The target is an RWD domain-containing protein from the ananassae subgroup.

Target sequence: MNHETVQKSDAKMRSSELRTLEILGYPVRIVQSEPRFKVEVIVKSSNFDQVGSPDPRVGCTLLFTCPDQYPQAPPTVRIVKKRNFPDFLDLLMLTEFGRLKGSGRGRQQIVRMVTKARALVEQMARQMKKELRLFQDAEELDVL

Starting minibinder sequence: MDRIARALFGAPAEDDLESLAEDLDKMDESSLEEFFNIMARSYLRFSILESKGGGSEEEYEEVMEEFERDLERFLRRIRR

Predicted starting complex, target first:
Amino acid sequence: MNHETVQKSDAKMRSSELRTLEILGYPVRIVQSEPRFKVEVIVKSSNFDQVGSPDPRVGCTLLFTCPDQYPQAPPTVRIVKKRNFPDFLDLLMLTEFGRLKGSGRGRQQIVRMVTKARALVEQMARQMKKELRLFQDAEELDVL
Amino acid sequence: MDRIARALFGAPAEDDLESLAEDLDKMDESSLEEFFNIMARSYLRFSILESKGGGSEEEYEEVMEEFERDLERFLRRIRR
């Protein structure tokens, strides 16, 4: 497969991957097409848009920068626009992304990273709900 | 230990974050999940005390003691 044909196939796979993310419900925004393809994907806990929900909202935006050889080479990823998103979660999420890069050559790596990020974001939201409940229970005992 | 506590409760130095990243990279998935739960619980307990206008010295000490106990037990298990 010559160089030009490989580049066209890679661009088509990239566009197909972004369409998959949109079908799965993730907001996707192309930030830049040249010199390097950059795309933002918004990742939010499931309660983020529920009006009146008392549950804590956790979220971020993943900024992917694709090398010319994507998906044969992994994207770089930055975590931006964080909400209720401590530094340890940043480190953990980037560690998980590094593991996915090692196994993802030639495949939809952005979709896999977004899916993992969603799982971690939901887990953080669940932990926040749990700790707020425990705190509220302790306050009720003090009142008595 | 101090580096992890600074990352959780203070302004972590870049070297502290790099050391943690190296340790995390060596863990299996179940260990990463346990690490996440330890960090998340302690971070959230601290954050709740701050959101109420600050906790008592005893309340902060309790959070730190539990964190240090859980983290030390976890690190001892995964490193040996």

All structures and binding effects described here are computed, not measured.

## Trial 1

Is any binding penalty predicted from S42A and I48L in the starting binder?

Result: None; they bring a bonus, and this variant becomes the reference, the design that later trials build on until one improves on it. In binder helix 3, Leu48 meets the target's Glu131, Leu132 and Phe135 just as isoleucine did, while position 42 makes no lasting contact. Binder Phe36 also gains target Leu120. Leucine's shape may fit better, but neither mutation is tested alone.

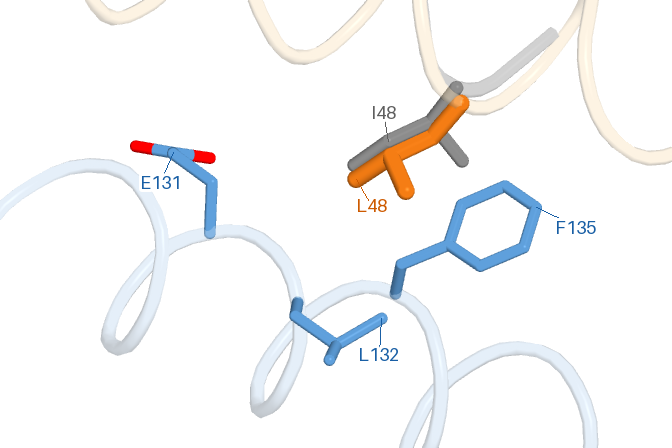
I48L beside Glu131, Leu132 and Phe135, with the old side chain gray, the new one orange and target residues blue. In every panel, a dashed line is a polar contact in that particular model; the text goes by what most predictions agree on, which may be fewer bonds.

## Trial 2

Should I expect A11E and L48M to boost binding?

Result: No, expect a decline. Binder Met48 keeps leucine's partners, and the new loop residue Glu11 grazes target Asp87. Either methionine's greater flexibility or the meeting of two negative charges could be responsible.

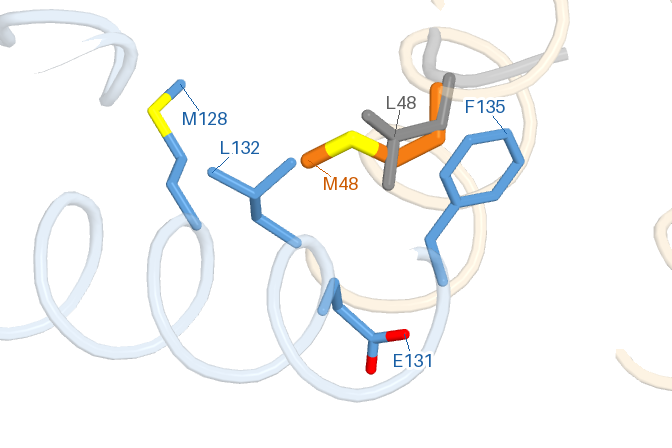
L48M with target Met128, Glu131, Leu132 and Phe135.

## Trial 3

If the reference acquires L24E and D28L, which direction would binding move?

Result: Sharply downward, most likely, with no reliable bound arrangement predicted. In the reference, binder Leu24 rests against target Leu91, while binder Asp28 only brushes target Arg99. A charge at the hydrophobic Leu24 contact is the likelier cause.

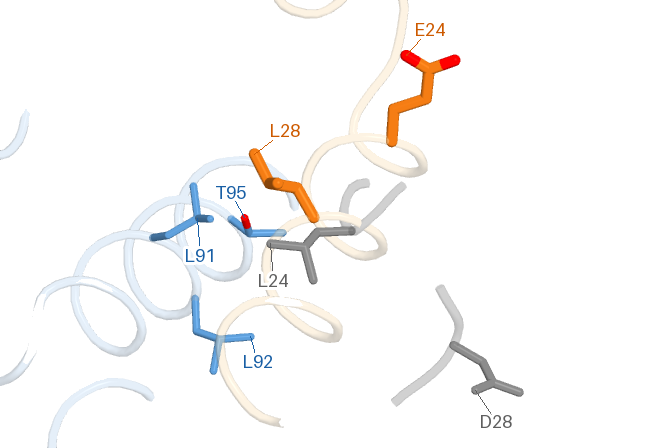
L24E and D28L laid onto the earlier pose, with target Leu91, Leu92 and Thr95.

## Trial 4

What do F35A and A40G do to the strength of the complex?

Result: They weaken it greatly in the prediction, leaving the binder's placement uncertain. Binder Ala40 had nestled against target Phe88 and Gln127, whereas Phe35 had no stable partner across the interface. Glycine may loosen helix 3, and losing the ring at 35 may undermine the binder's own core.

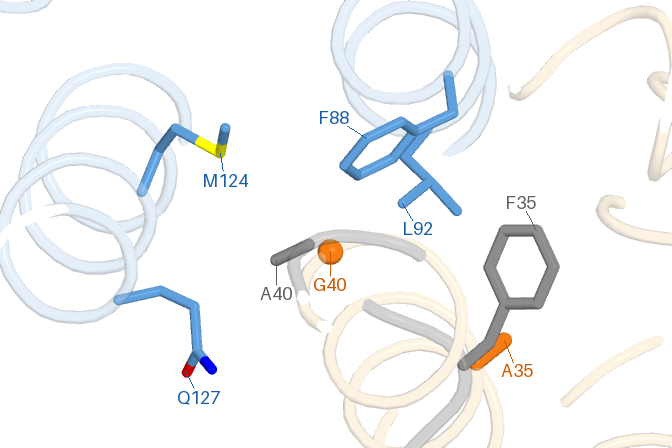
A40G and F35A with target Phe88, Leu92, Met124 and Gln127.

## Trial 5

Do A7V, N37F and G55A leave binding intact?

Result: Yes, and they are predicted to improve it, so all three join the reference. Binder position 37 trades hydrogen bonds to target Gln123 and Gln127 for ring packing against Gln127. Binder Val7 and Ala55 make no persistent contact. Elsewhere, binder Leu24 gains target Thr95, and binder Arg45 takes over Arg41's salt bridge to target Glu131. Nonpolar packing at 37 plausibly helps, though this trial cannot isolate it.

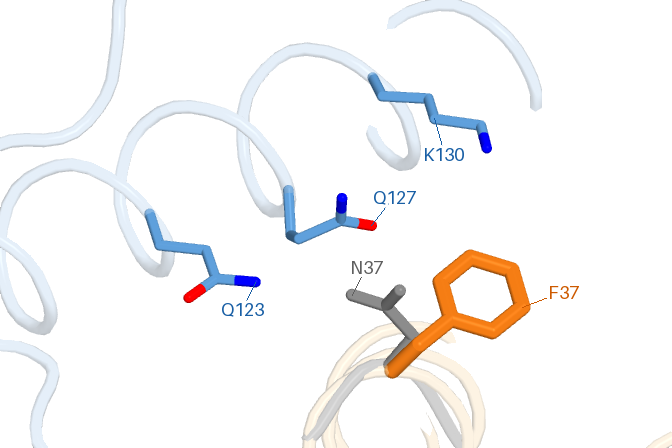
N37F with target Gln123, Gln127 and Lys130.

## Trial 6

Any binding penalty from F37L and L44N?

Result: None is predicted, and no bonus either, so the reference stays. Binder Leu37 only skims target Gln123, and binder Asn44 keeps target Gln127 and Met128 but loses Met124 and Glu131. The Glu131 salt bridge returns to binder Arg41. The contacts do not explain why this thinner packing is tolerated.

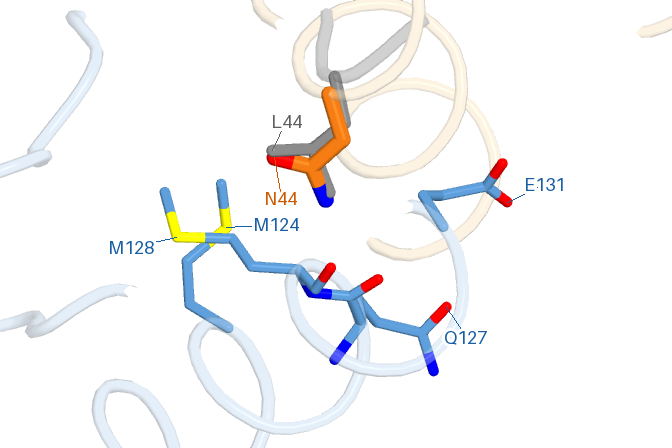
L44N with target Met124, Gln127, Met128 and Glu131.

## Trial 7

Should I expect F37L and I78V to boost binding?

Result: No, expect essentially no change, and neither is kept. Here binder Leu37 lies against target Gln127 as phenylalanine did, suggesting that this contact needs no aromatic ring. Position 78, in binder helix 4, has no regular target partner either way.

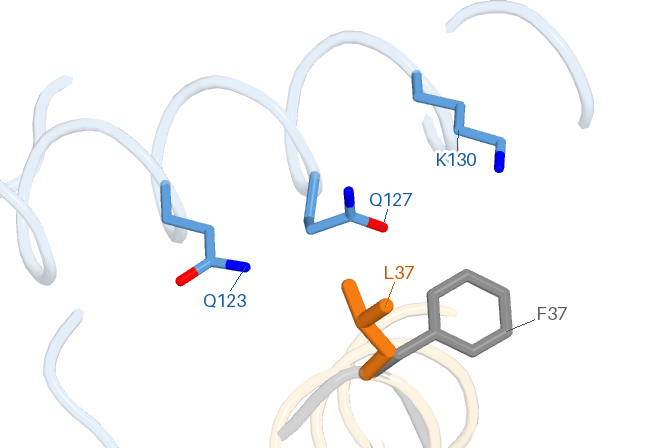
F37L with target Gln123, Gln127 and Lys130.

## Trial 8

Suppose the reference acquires R3A and L20V: which way would binding move?

Result: Upward, most likely, and both are carried forward. Binder Val20 keeps leucine's contact with target Leu91, while position 3 stays out of the interface. Binder Val7 now reaches target Asp87 and Leu91, although binder Arg45 loses its salt bridge. One possible explanation is that the smaller side chains let helix 1 settle closer.

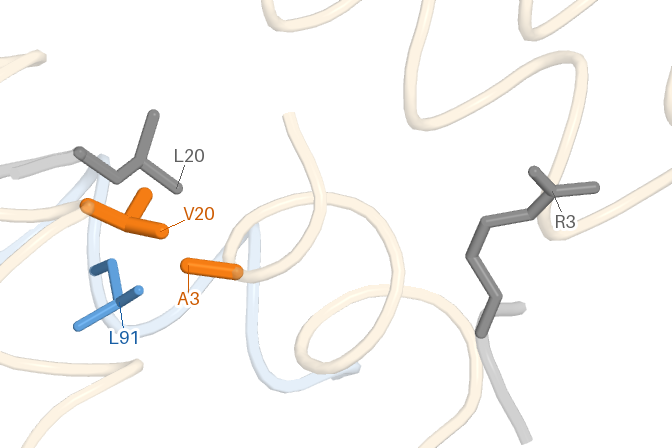
L20V and R3A with target Leu91.

## Trial 9

What do E33M and Y43R do to the strength of the complex?

Result: They are predicted to weaken it. Binder Tyr43 had covered target Pro86, Phe88 and Met124, and arginine retains only Phe88. Binder Met33 gains target Leu120, which apparently does not make up for replacing a ring with a charged chain on a nonpolar patch.

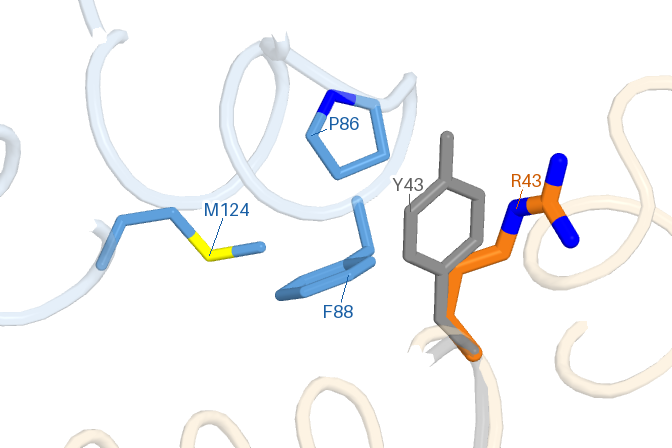
Y43R with target Pro86, Phe88 and Met124.

## Trial 10

Do F36Y and K52S leave binding intact?

Result: No, predicted binding is severely impaired, and no convincing complex emerges. Binder Phe36 had sat among target Phe88, Leu89, Leu92, Gln123, Met124 and Gln127, a largely hydrophobic pocket where a hydroxyl may be costly to bury. Serine also removes binder Lys52's salt bridge to target Glu139, so the blame may be shared.

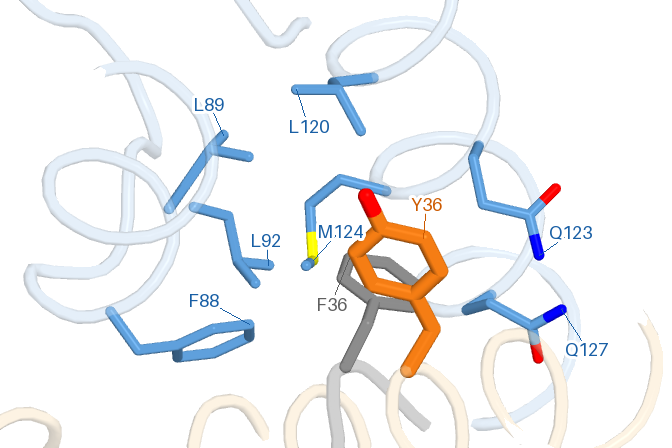
F36Y with target Phe88, Leu89, Leu92, Met124 and their neighbors.

## Trial 11

Any binding penalty from A40W and Y43W?

Result: Yes, a penalty is predicted. Binder Trp40 reaches widely, including to target Pro86, Leu89 and Met128, and hydrogen-bonds to the backbone of target Met124. But binder Trp43 loses Met124, and binder Val7 and Leu17 let go of target Leu91. The added bulk may buy local contact at the expense of overall fit.

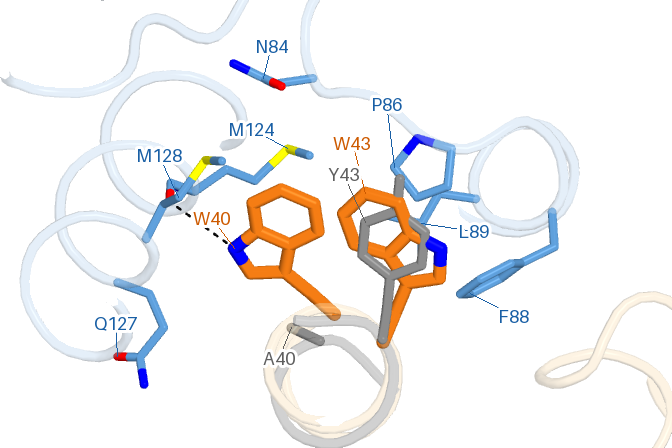
A40W and Y43W with target Pro86, Phe88, Met124 and their neighbors.

## Trial 12

Should I expect L24N and E29D to boost binding?

Result: No, expect a steep decline. Binder Asn24 keeps target Thr95 and the backbone hydrogen bond to target Arg99, but loses Leu91. Binder Asp29 has the same charged partners as glutamate. As in trial 3, this points to a need for a hydrophobic side chain at 24.

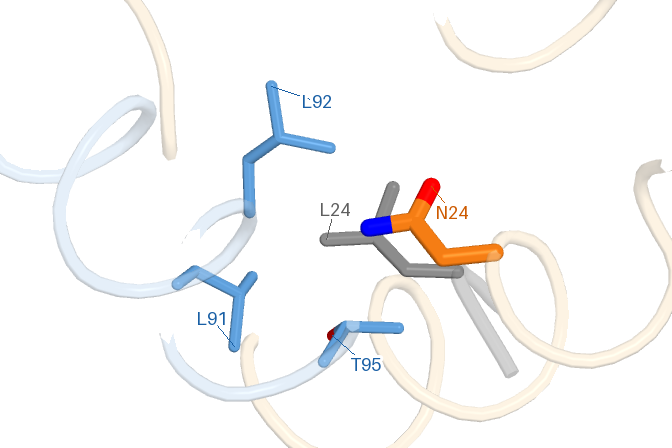
L24N with target Leu91, Leu92 and Thr95.

## Trial 13

If the reference takes on L32Q, F36N and R45Q, where would binding go?

Result: Far downward, most likely, and the binder can no longer be placed reliably. Binder Leu32 and Phe36 had both covered target Leu92, so making them polar probably dismantles the hydrophobic center of the interface. Binder Arg45, only faintly touching target Glu131, seems less important.

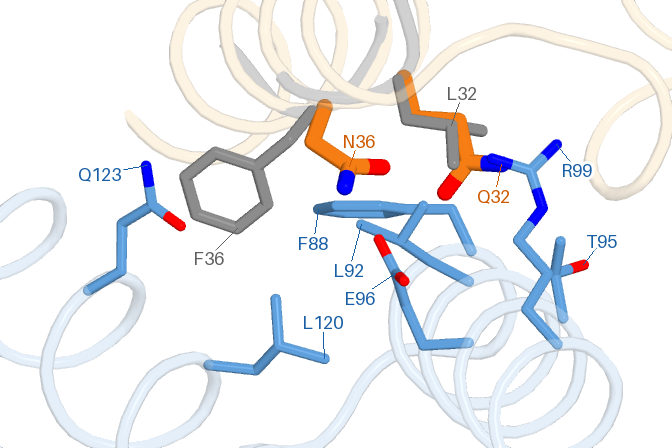
F36N and L32Q laid onto the earlier pose, with target Phe88, Leu92, Arg99 and their neighbors.

## Trial 14

What do E29Y and F37N do to the strength of the complex?

Result: They are expected to weaken it. Binder Tyr29 leans on target Glu96, removing a like-charge pairing but also the salt bridge to target Arg99. Binder Asn37 regains its hydrogen bonds to target Gln123 and Gln127 in place of packing, perhaps a poor trade when water competes for them. Either mutation could account for the decline.

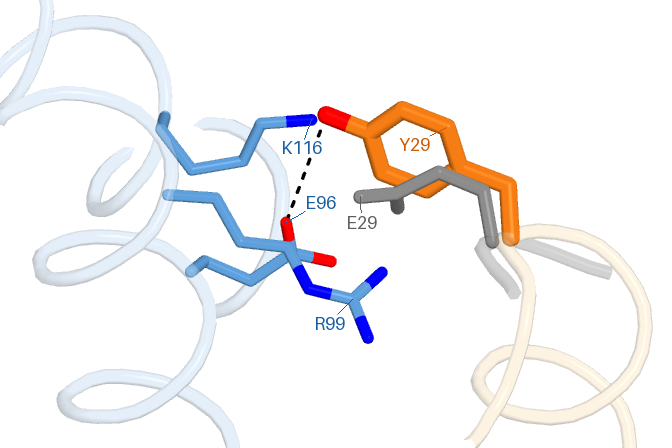
E29Y with target Glu96, Arg99 and Lys116.

## Trial 15

Do L32K and K52S leave binding intact?

Result: No, they badly impair modelled binding. Binder Lys32 forms a salt bridge with target Glu96, but abandons Leu92 and sits near the target's positive Arg99. Binder Ser52 still touches target Phe135 but loses the bridge to Glu139. The new ion pair seems a poor substitute for these losses.

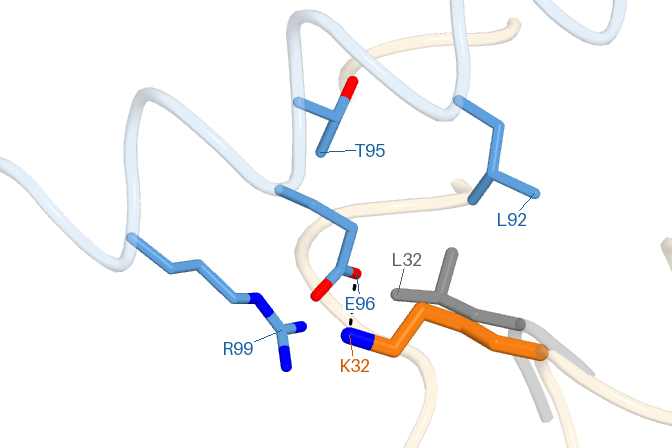
L32K with target Leu92, Thr95, Glu96 and Arg99.

## Trial 16

Any binding penalty from V7L, F37N and L48M?

Result: Yes, a computed penalty. Binder Leu7 loses valine's contact with target Leu91, as does binder Leu17 with its own. Binder Asn37 again swaps packing for hydrogen bonds, and Met48 keeps leucine's partners. F37N and L48M each appear in an earlier decline, which is suggestive but isolates neither.

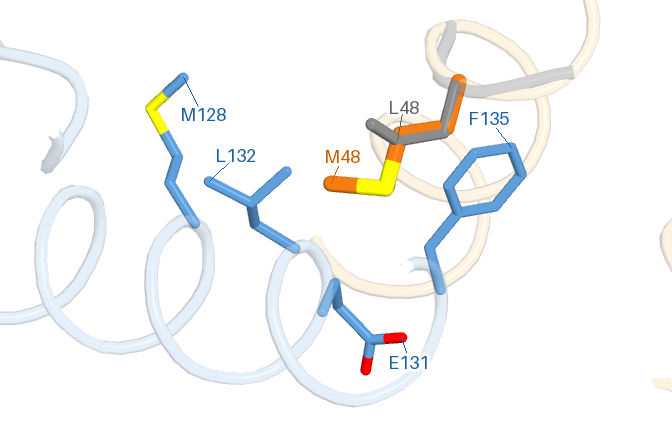
L48M with target Met128, Glu131, Leu132 and Phe135.

## Trial 17

Should I expect L17Q and A40I to boost binding?

Result: No, expect a large drop. Binder Gln17 still meets target Leu91, but with a polar side chain. Binder Ile40 adds target Met124 and Gln127, which binder Leu44 and Phe36 respectively lose, and binder Asp25 drops its backbone hydrogen bond to target Arg99. As in trial 11, bulk at 40 may displace neighbors.

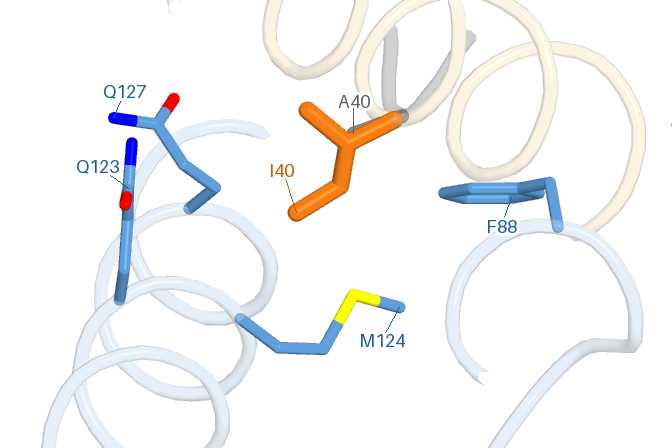
A40I with target Phe88, Gln123, Met124 and Gln127.

## Trial 18

Were the reference to acquire L32M and K52E, which direction would binding move?

Result: Steeply downward, most likely. The binder shifts, with Met32 leaving target Leu92 and Arg99, and Glu52 leaving target Phe135 and Glu139. Binder Leu24 also loses target Leu91, and new contacts elsewhere do not compensate. Repulsion between Glu52 and target Glu139 could drive the shift, as could a poorer fit at 32.

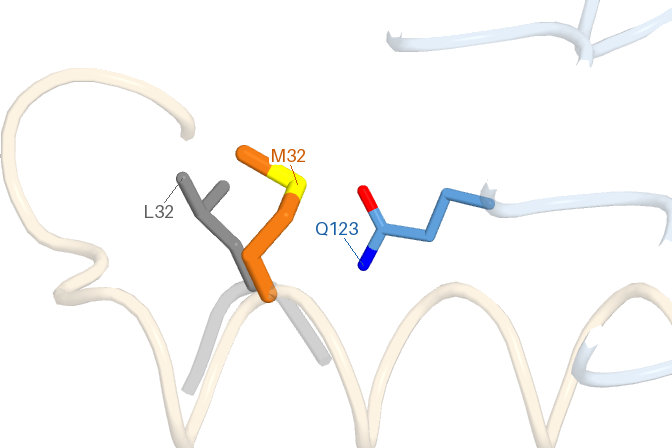
L32M with target Gln123, the old binder laid onto the new pose.

## What does this target want from a binder?

The best design comes from trial 8. It carries R3A, A7V, L20V, N37F, S42A, I48L and G55A, and is predicted to bind far better than the start, with a confidently modelled interface.

Final sequence: MDAIARVLFGAPAEDDLESVAEDLDKMDESSLEEFFFIMARAYLRFSLLESKGGASEEEYEEVMEEFERDLERFLRRIRR

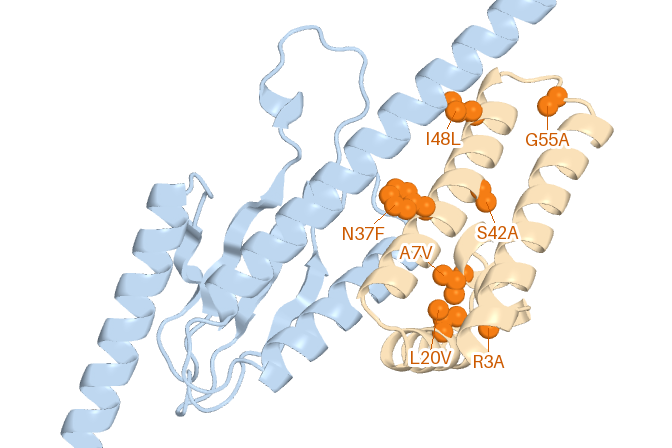
The final complex, target pale blue and binder pale orange, with side chains that differ from the start as orange spheres.

Because mutations come in groups, the preferences at single positions are inferences. The predictions favor a hydrophobic face on binder helix 3: Leu32 and Phe36 over target Leu92, a small Ala40 and an aromatic Tyr43 against target Phe88, and Leu48 beside target Leu132 and Phe135. Binder position 37 does about equally well with phenylalanine or leucine, and 44 tolerates asparagine.

They also favor binder Val7, Leu17, Val20 and Leu24 gathered around target Leu91, with complementary charges at the edges: binder Glu29 for target Arg99, and binder Lys52 for target Glu139. They argue against polar or charged replacements at binder positions 24, 32 and 36, glycine or bulk at 40, arginine at 43, and losing the positive charge at 52.